Engineer: The binder covers a patch of strands, loops and a short stretch of helix, rich in lysine and arginine, on a putative ATP-dependent zinc protease domain-containing protein from Spirosomataceae.

The target sequence is: MSEKKLKIIGRHEKACLPEIGLQGIVVKTDTGAYTSSLHCKRAVPKDNRLICEFLNPHDDEDSVKKVTFAAFKKRKVKSSNGQMEERYSVQTKIKLGHEIYPIEVTLTDRHEMKYPMLLGRKFLNKKFVVDVSQKNSLTKN

The starting design, a 65-residue minibinder, is: RSEATKGMTLEEADAYLERRMGELIRLLNSGLLSDREFEETNDRVNYLWDILDEVDAEMEAEANQ

Analyst: It meets that surface with two helices. All structures and effects on binding here are computed estimates, untested by experiment.

Engineer: What does Leu28→Tyr do in the binder's first helix?

Analyst: It underperforms badly in silico. Leu28 rests against target Ala70, and with tyrosine the binder has no reliable placement. The ring may be too bulky there.

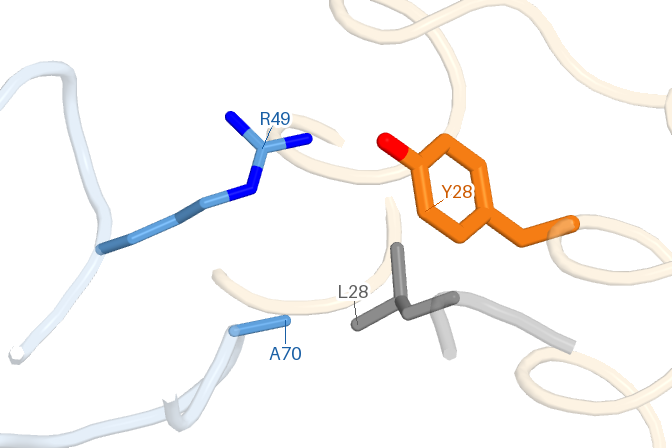
Leu28→Tyr overlaid on the earlier pose, with the old side chain gray, the new one orange, and target Arg49 and Ala70 blue. In every panel, a dashed line is a polar contact in that particular model; the description keeps to bonds found in a majority of the models.

Engineer: And Glu60→Tyr, in the second helix?

Analyst: The predicted effect is strongly negative. Glu60 lies against target Tyr34 and forms a salt bridge with target Arg121. The mutant has no convincing bound arrangement, perhaps because that charge pair is gone.

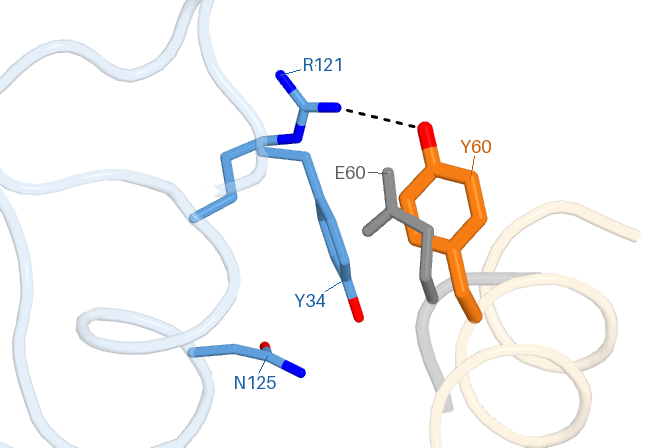
Glu60→Tyr beside target Tyr34, Arg121 and Asn125.

Engineer: How about Ile25→Gln, in the first helix?

Analyst: That mutant is far less likely to bind, by the model. Ile25 contacts target Ala71 and Gln91, and with glutamine the binder's position becomes uncertain. A long polar side chain may fit poorly here.

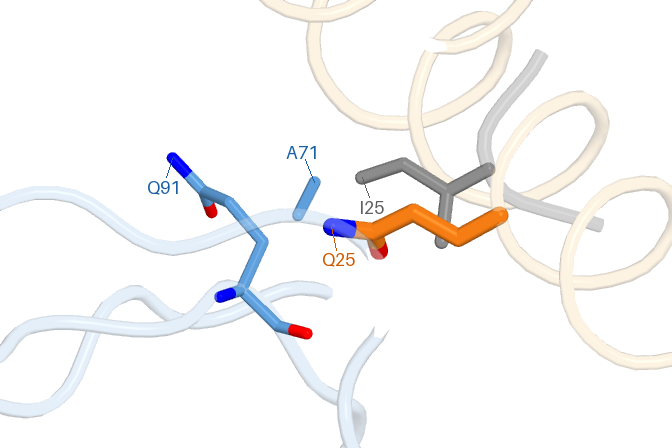
Ile25→Gln near target Ala71 and Gln91.

Engineer: What happens with Asp56→Tyr, in the second helix?

Analyst: It is predicted to boost binding greatly and becomes the best design so far. Like aspartate, tyrosine touches target Lys122 and has a backbone hydrogen bond with target Tyr34. The new contacts arise elsewhere: binder Ala57 gains a backbone hydrogen bond with Tyr34, and binder Glu62 a salt bridge with target Lys126. The ring may help seat this end of the helix.

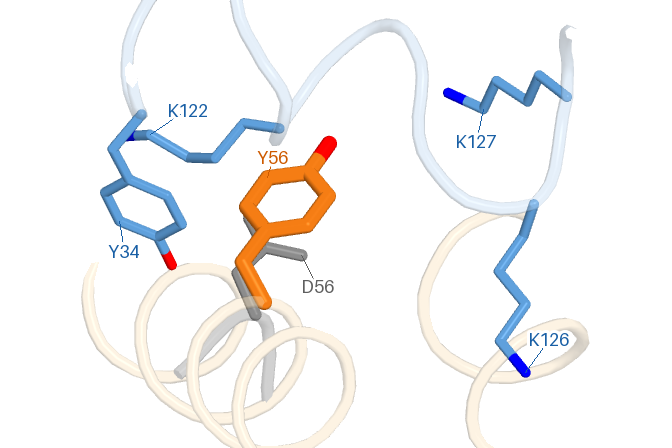
Asp56→Tyr with target Tyr34, Lys122, Lys126 and Lys127.

Engineer: With Tyr56 carried forward, what about Leu28→Phe?

Analyst: It is predicted to diminish binding sharply. Leucine's contact with target Ala70 again gives way to an uncertain complex. Phenylalanine lacks tyrosine's hydroxyl, so ring size or shape is the likelier problem.

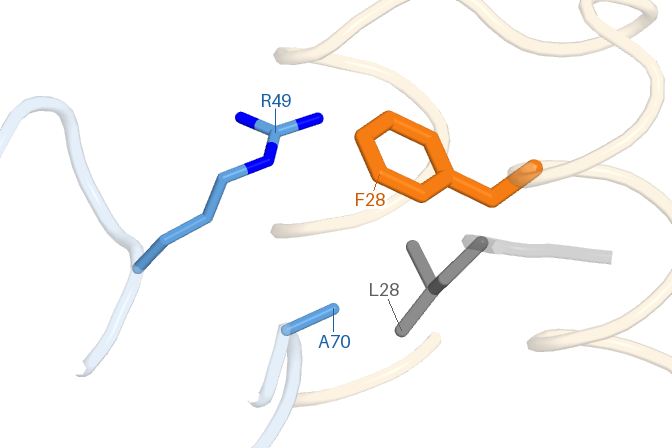
Leu28→Phe overlaid on the earlier pose, near target Arg49 and Ala70.

Engineer: How does Glu60→Met fare?

Analyst: In silico, it underperforms the best design so far by a wide margin. Methionine still touches target Tyr34 but cannot pair with Arg121, suggesting that packing alone is insufficient. Binder Tyr56 and Ala57 also lose their backbone hydrogen bonds with Tyr34, and binder Asp14 its salt bridge with target Lys127.

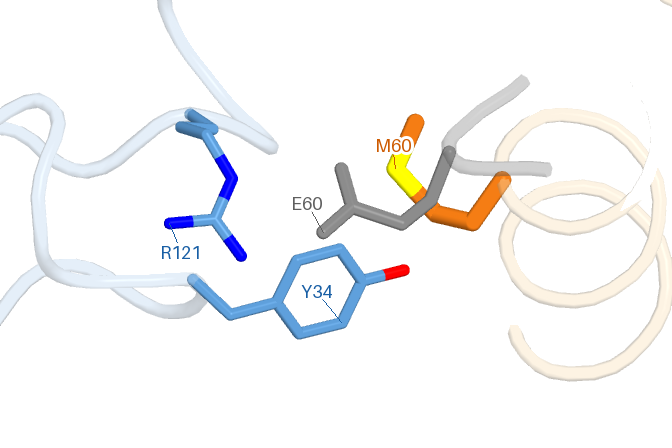
Glu60→Met beside target Tyr34 and Arg121.

Engineer: What about Glu18→Trp, in the first helix?

Analyst: The predicted effect is positive, making this the best design so far. Glutamate touches target Pro102 and pairs with Lys127, whereas tryptophan spreads across target Gln91, Pro102 and Ile103. Broader packing on these strands seems to outweigh losing both the salt bridge and binder Ile25's contact with Gln91.

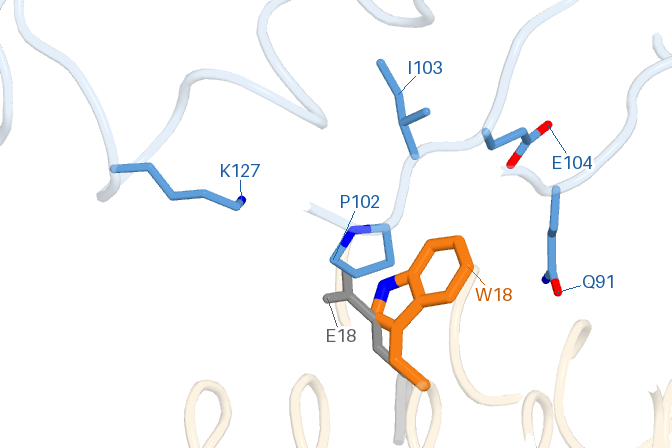
Glu18→Trp among target Gln91, Pro102, Ile103, Glu104 and Lys127.

Engineer: Keeping Trp18 too, what does Asp50→Glu do in the second helix?

Analyst: Predicted binding is about the same, so Asp50 stays. Both acids form a salt bridge with target Lys73, whose flexible side chain probably accommodates the extra length.

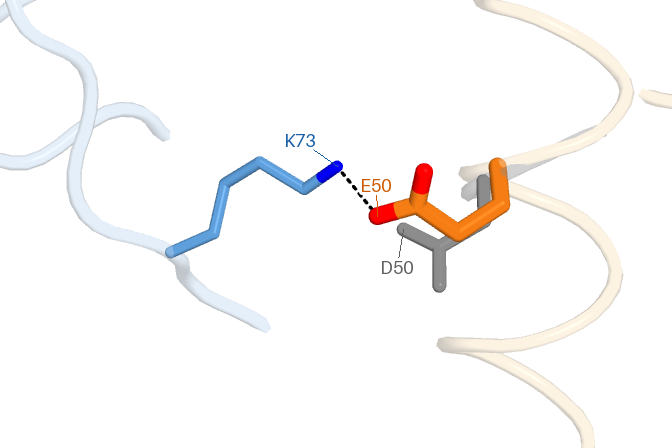
Asp50→Glu next to target Lys73.

Engineer: And its neighbor, Trp49→Tyr?

Analyst: By the model, this mutant is much less likely to bind. Trp49 nestles among target Ala71, Phe72, Lys73, Ser89, Val90 and Gln91, and both touches and hydrogen-bonds to Glu104. With tyrosine, no dependable complex emerges. The smaller ring probably cannot reproduce the indole's coverage and bonding geometry.

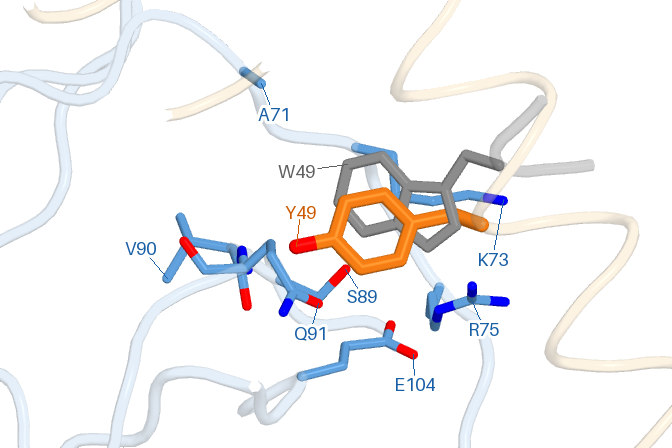
Trp49→Tyr among target Ala71, Lys73, Arg75, Ser89, Val90, Gln91 and Glu104.

Engineer: What comes of Glu60→Gln?

Analyst: It underperforms severely in silico. Glutamine keeps the contact with target Tyr34 but loses the Arg121 salt bridge. Binder Met21 also leaves target Gln91, and binder Ala57 loses its bond with Tyr34. Since glutamine is nearly glutamate's shape, the missing charge is the likely cause.

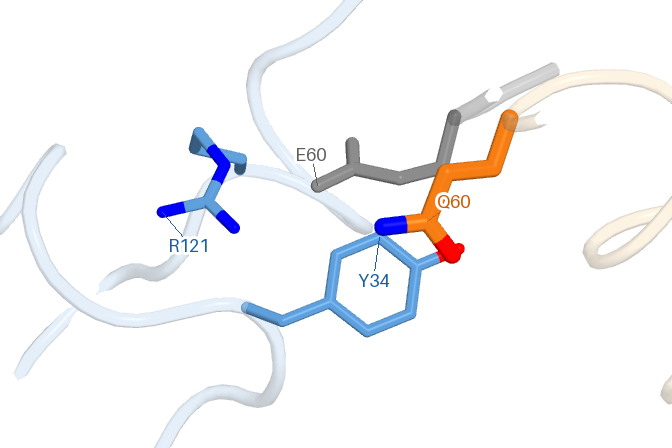
Glu60→Gln with target Tyr34 and Arg121.

Engineer: And Glu60→Lys?

Analyst: The predicted effect is large and negative. Lysine also retains target Tyr34, with the same losses as glutamine. It puts a positive charge where glutamate pairs with target Arg121, so repulsion may contribute.

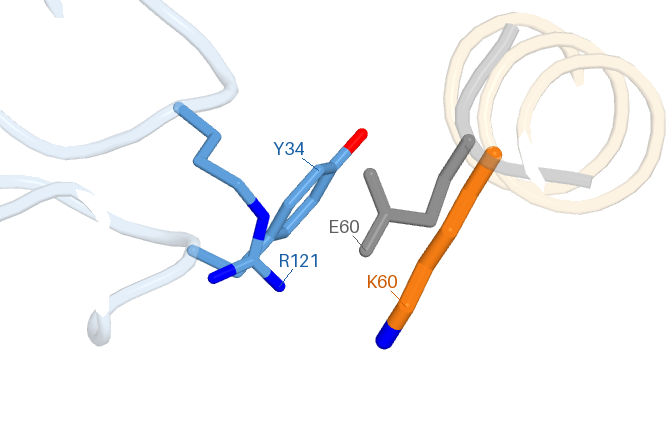
Glu60→Lys near target Tyr34 and Arg121.

Engineer: What does Asp50→Asn do?

Analyst: The predicted effect is neutral, and the edit is not kept. A hydrogen bond to target Lys73 replaces the salt bridge, so an uncharged polar partner apparently suffices here.

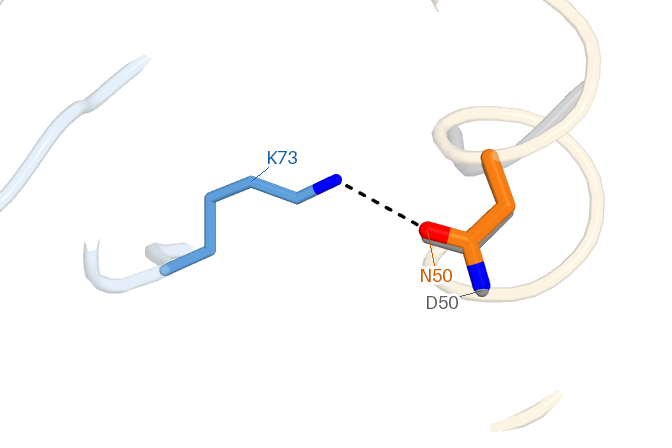
Asp50→Asn beside target Lys73.

Engineer: Suppose Leu28→Phe comes together with Phe38→Trp, Asn46→Gly and Glu60→Asp in the second helix?

Analyst: The combination is predicted to diminish binding greatly. Beforehand, binder Leu28 touches target Ala70, Phe38 meets target Arg49, Asn46 grazes target Phe72, and Glu60 engages target Tyr34 and Arg121. Afterward, the binder cannot be placed reliably. Leu28→Phe is already unfavorable alone. Glycine could loosen the helix and aspartate shorten the acid's reach, but the separate effects are unresolved.

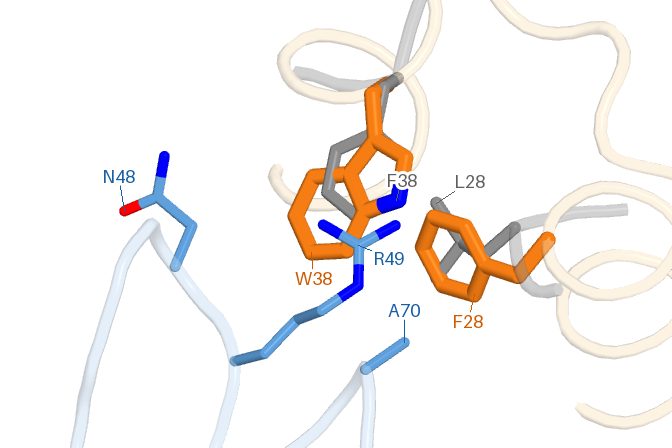
Phe38→Trp and Leu28→Phe overlaid on the earlier pose, with target Asn48, Arg49 and Ala70.

Engineer: How about Asp50→Tyr?

Analyst: The model makes this mutant far less likely to bind. Tyrosine only brushes target Lys73, and binder Ala57 loses its backbone bond with target Tyr34. Unlike asparagine, the bulky ring seems to offer no substitute for the salt bridge.

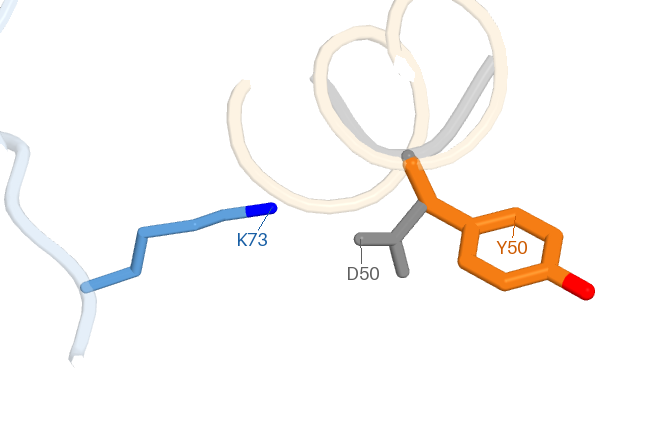
Asp50→Tyr next to target Lys73.

Engineer: What about Asn46→Gln, one helical turn away?

Analyst: It outperforms the best design so far in silico and takes its place. Asparagine hardly reaches target Phe72, while glutamine hydrogen-bonds to that residue's backbone. One more methylene group appears to bring the amide within range.

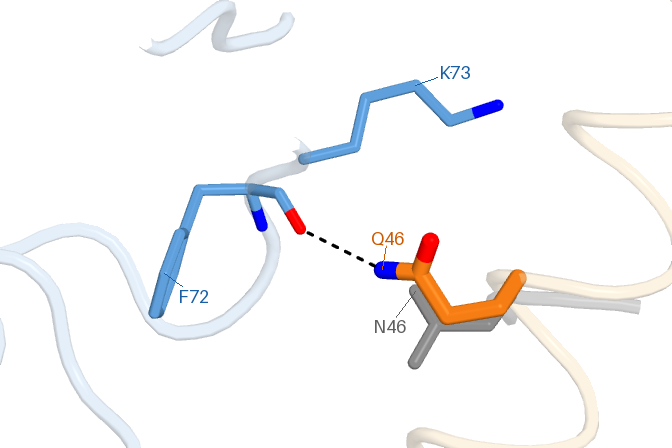
Asn46→Gln with target Phe72 and Lys73.

Engineer: Building on Gln46, what about Ala4→Val and Thr5→Val in the opening loop, plus Asp14→Glu and Ile25→Thr in the first helix?

Analyst: Together they are predicted to boost binding, and all four enter the best design so far. Glu14 forms a salt bridge with target Lys127, which Asp14 by now only skims. Positions 4 and 5 have no lasting target contact before or after. Thr25 gives up isoleucine's contact with target Ala71, and binder Met59 leaves target Lys126. The salt bridge is a plausible contributor, but no edit is isolated. Evidently isoleucine is dispensable in this setting, so lost packing alone may not explain the Ile25→Gln result.

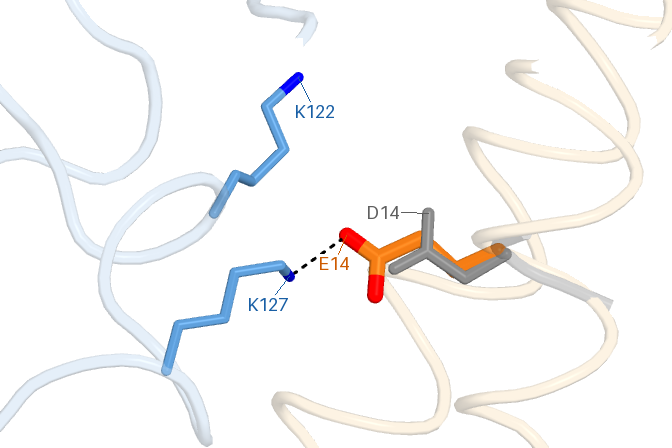
Asp14→Glu near target Lys122 and Lys127.

Engineer: How does Asp50→Asn fare in this design?

Analyst: It performs about equally in silico, and Asp50 remains. Once more, a hydrogen bond to target Lys73 seems to compensate for the lost salt bridge.

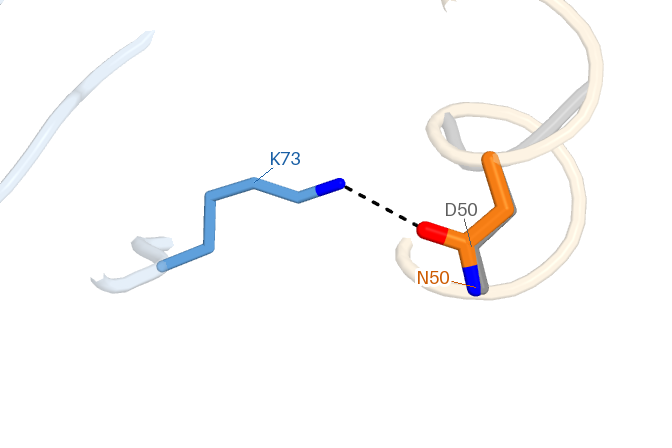
Asp50→Asn with target Lys73.

Engineer: And Glu11→Lys, in the first helix?

Analyst: Predicted binding hardly changes, so Glu11 stays. Glutamate lies against target Lys126 in a salt bridge, while lysine makes only glancing contact. The contacts do not explain why that loss costs so little.

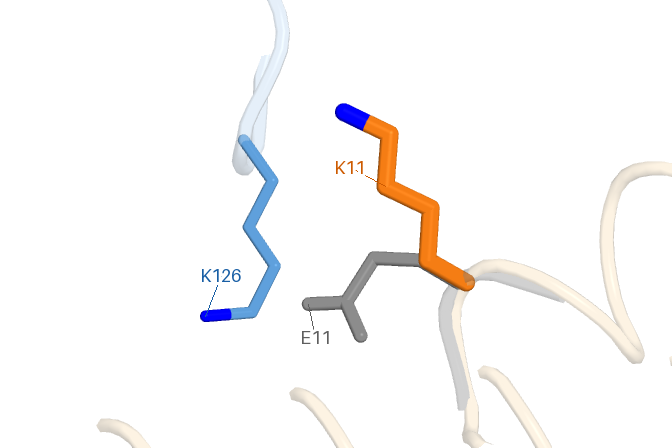
Glu11→Lys beside target Lys126.

Engineer: What does Glu14→Tyr do?

Analyst: Its predicted effect is strongly negative. The salt bridge with target Lys127 gives way to faint contact with that lysine and Pro102. Binder Glu11 also loses its packing against target Lys126, and binder Trp18 against target Glu104. The ring may unsettle its neighbors as well as removing a charge pair.

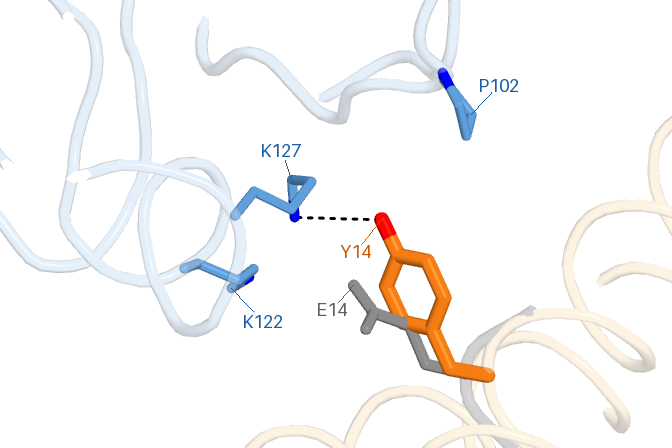
Glu14→Tyr near target Pro102, Lys122 and Lys127.

Engineer: Which design comes out best overall?

Analyst: The one carrying Ala4→Val, Thr5→Val, Asp14→Glu, Glu18→Trp, Ile25→Thr, Asn46→Gln and Asp56→Tyr. It far outperforms the starting design in silico, with a confidently predicted interface.

Its sequence is: RSEVVKGMTLEEAEAYLWRRMGELTRLLNSGLLSDREFEETNDRVQYLWDILDEVYAEMEAEANQ

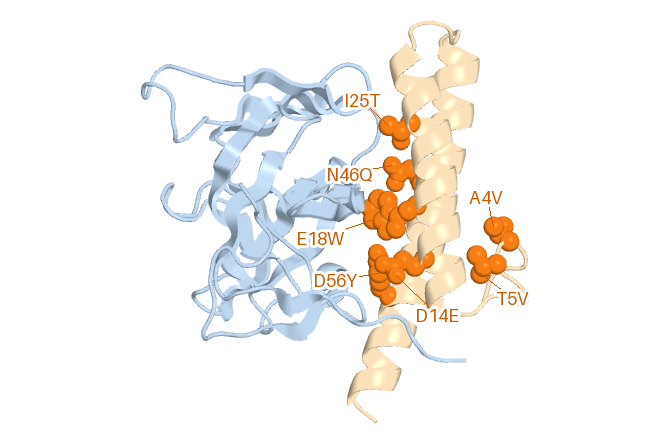
The whole final complex, with the target pale blue, the binder pale orange, and side chains that differ from the start as orange spheres.

Engineer: So what does this target want from a binder?

Analyst: The predictions favor broad aromatic packing on the target's strands, from binder Trp18 and Trp49, along with Tyr56 against target Lys122. Around these they favor acids facing basic residues, especially binder Glu60 at target Arg121 and Glu14 at target Lys127. Binder Asp53 pairs with target Lys73 and Arg75, though no mutant probes it. Position 46 benefits from glutamine's reach to the target backbone. Position 50 accepts aspartate, glutamate or asparagine as a partner for Lys73, and position 11 tolerates charge reversal.

The predictions disfavor aromatic rings at binder positions 14, 28 and 50, glutamine at 25, shrinking Trp49 to tyrosine, and removing the negative charge at 60.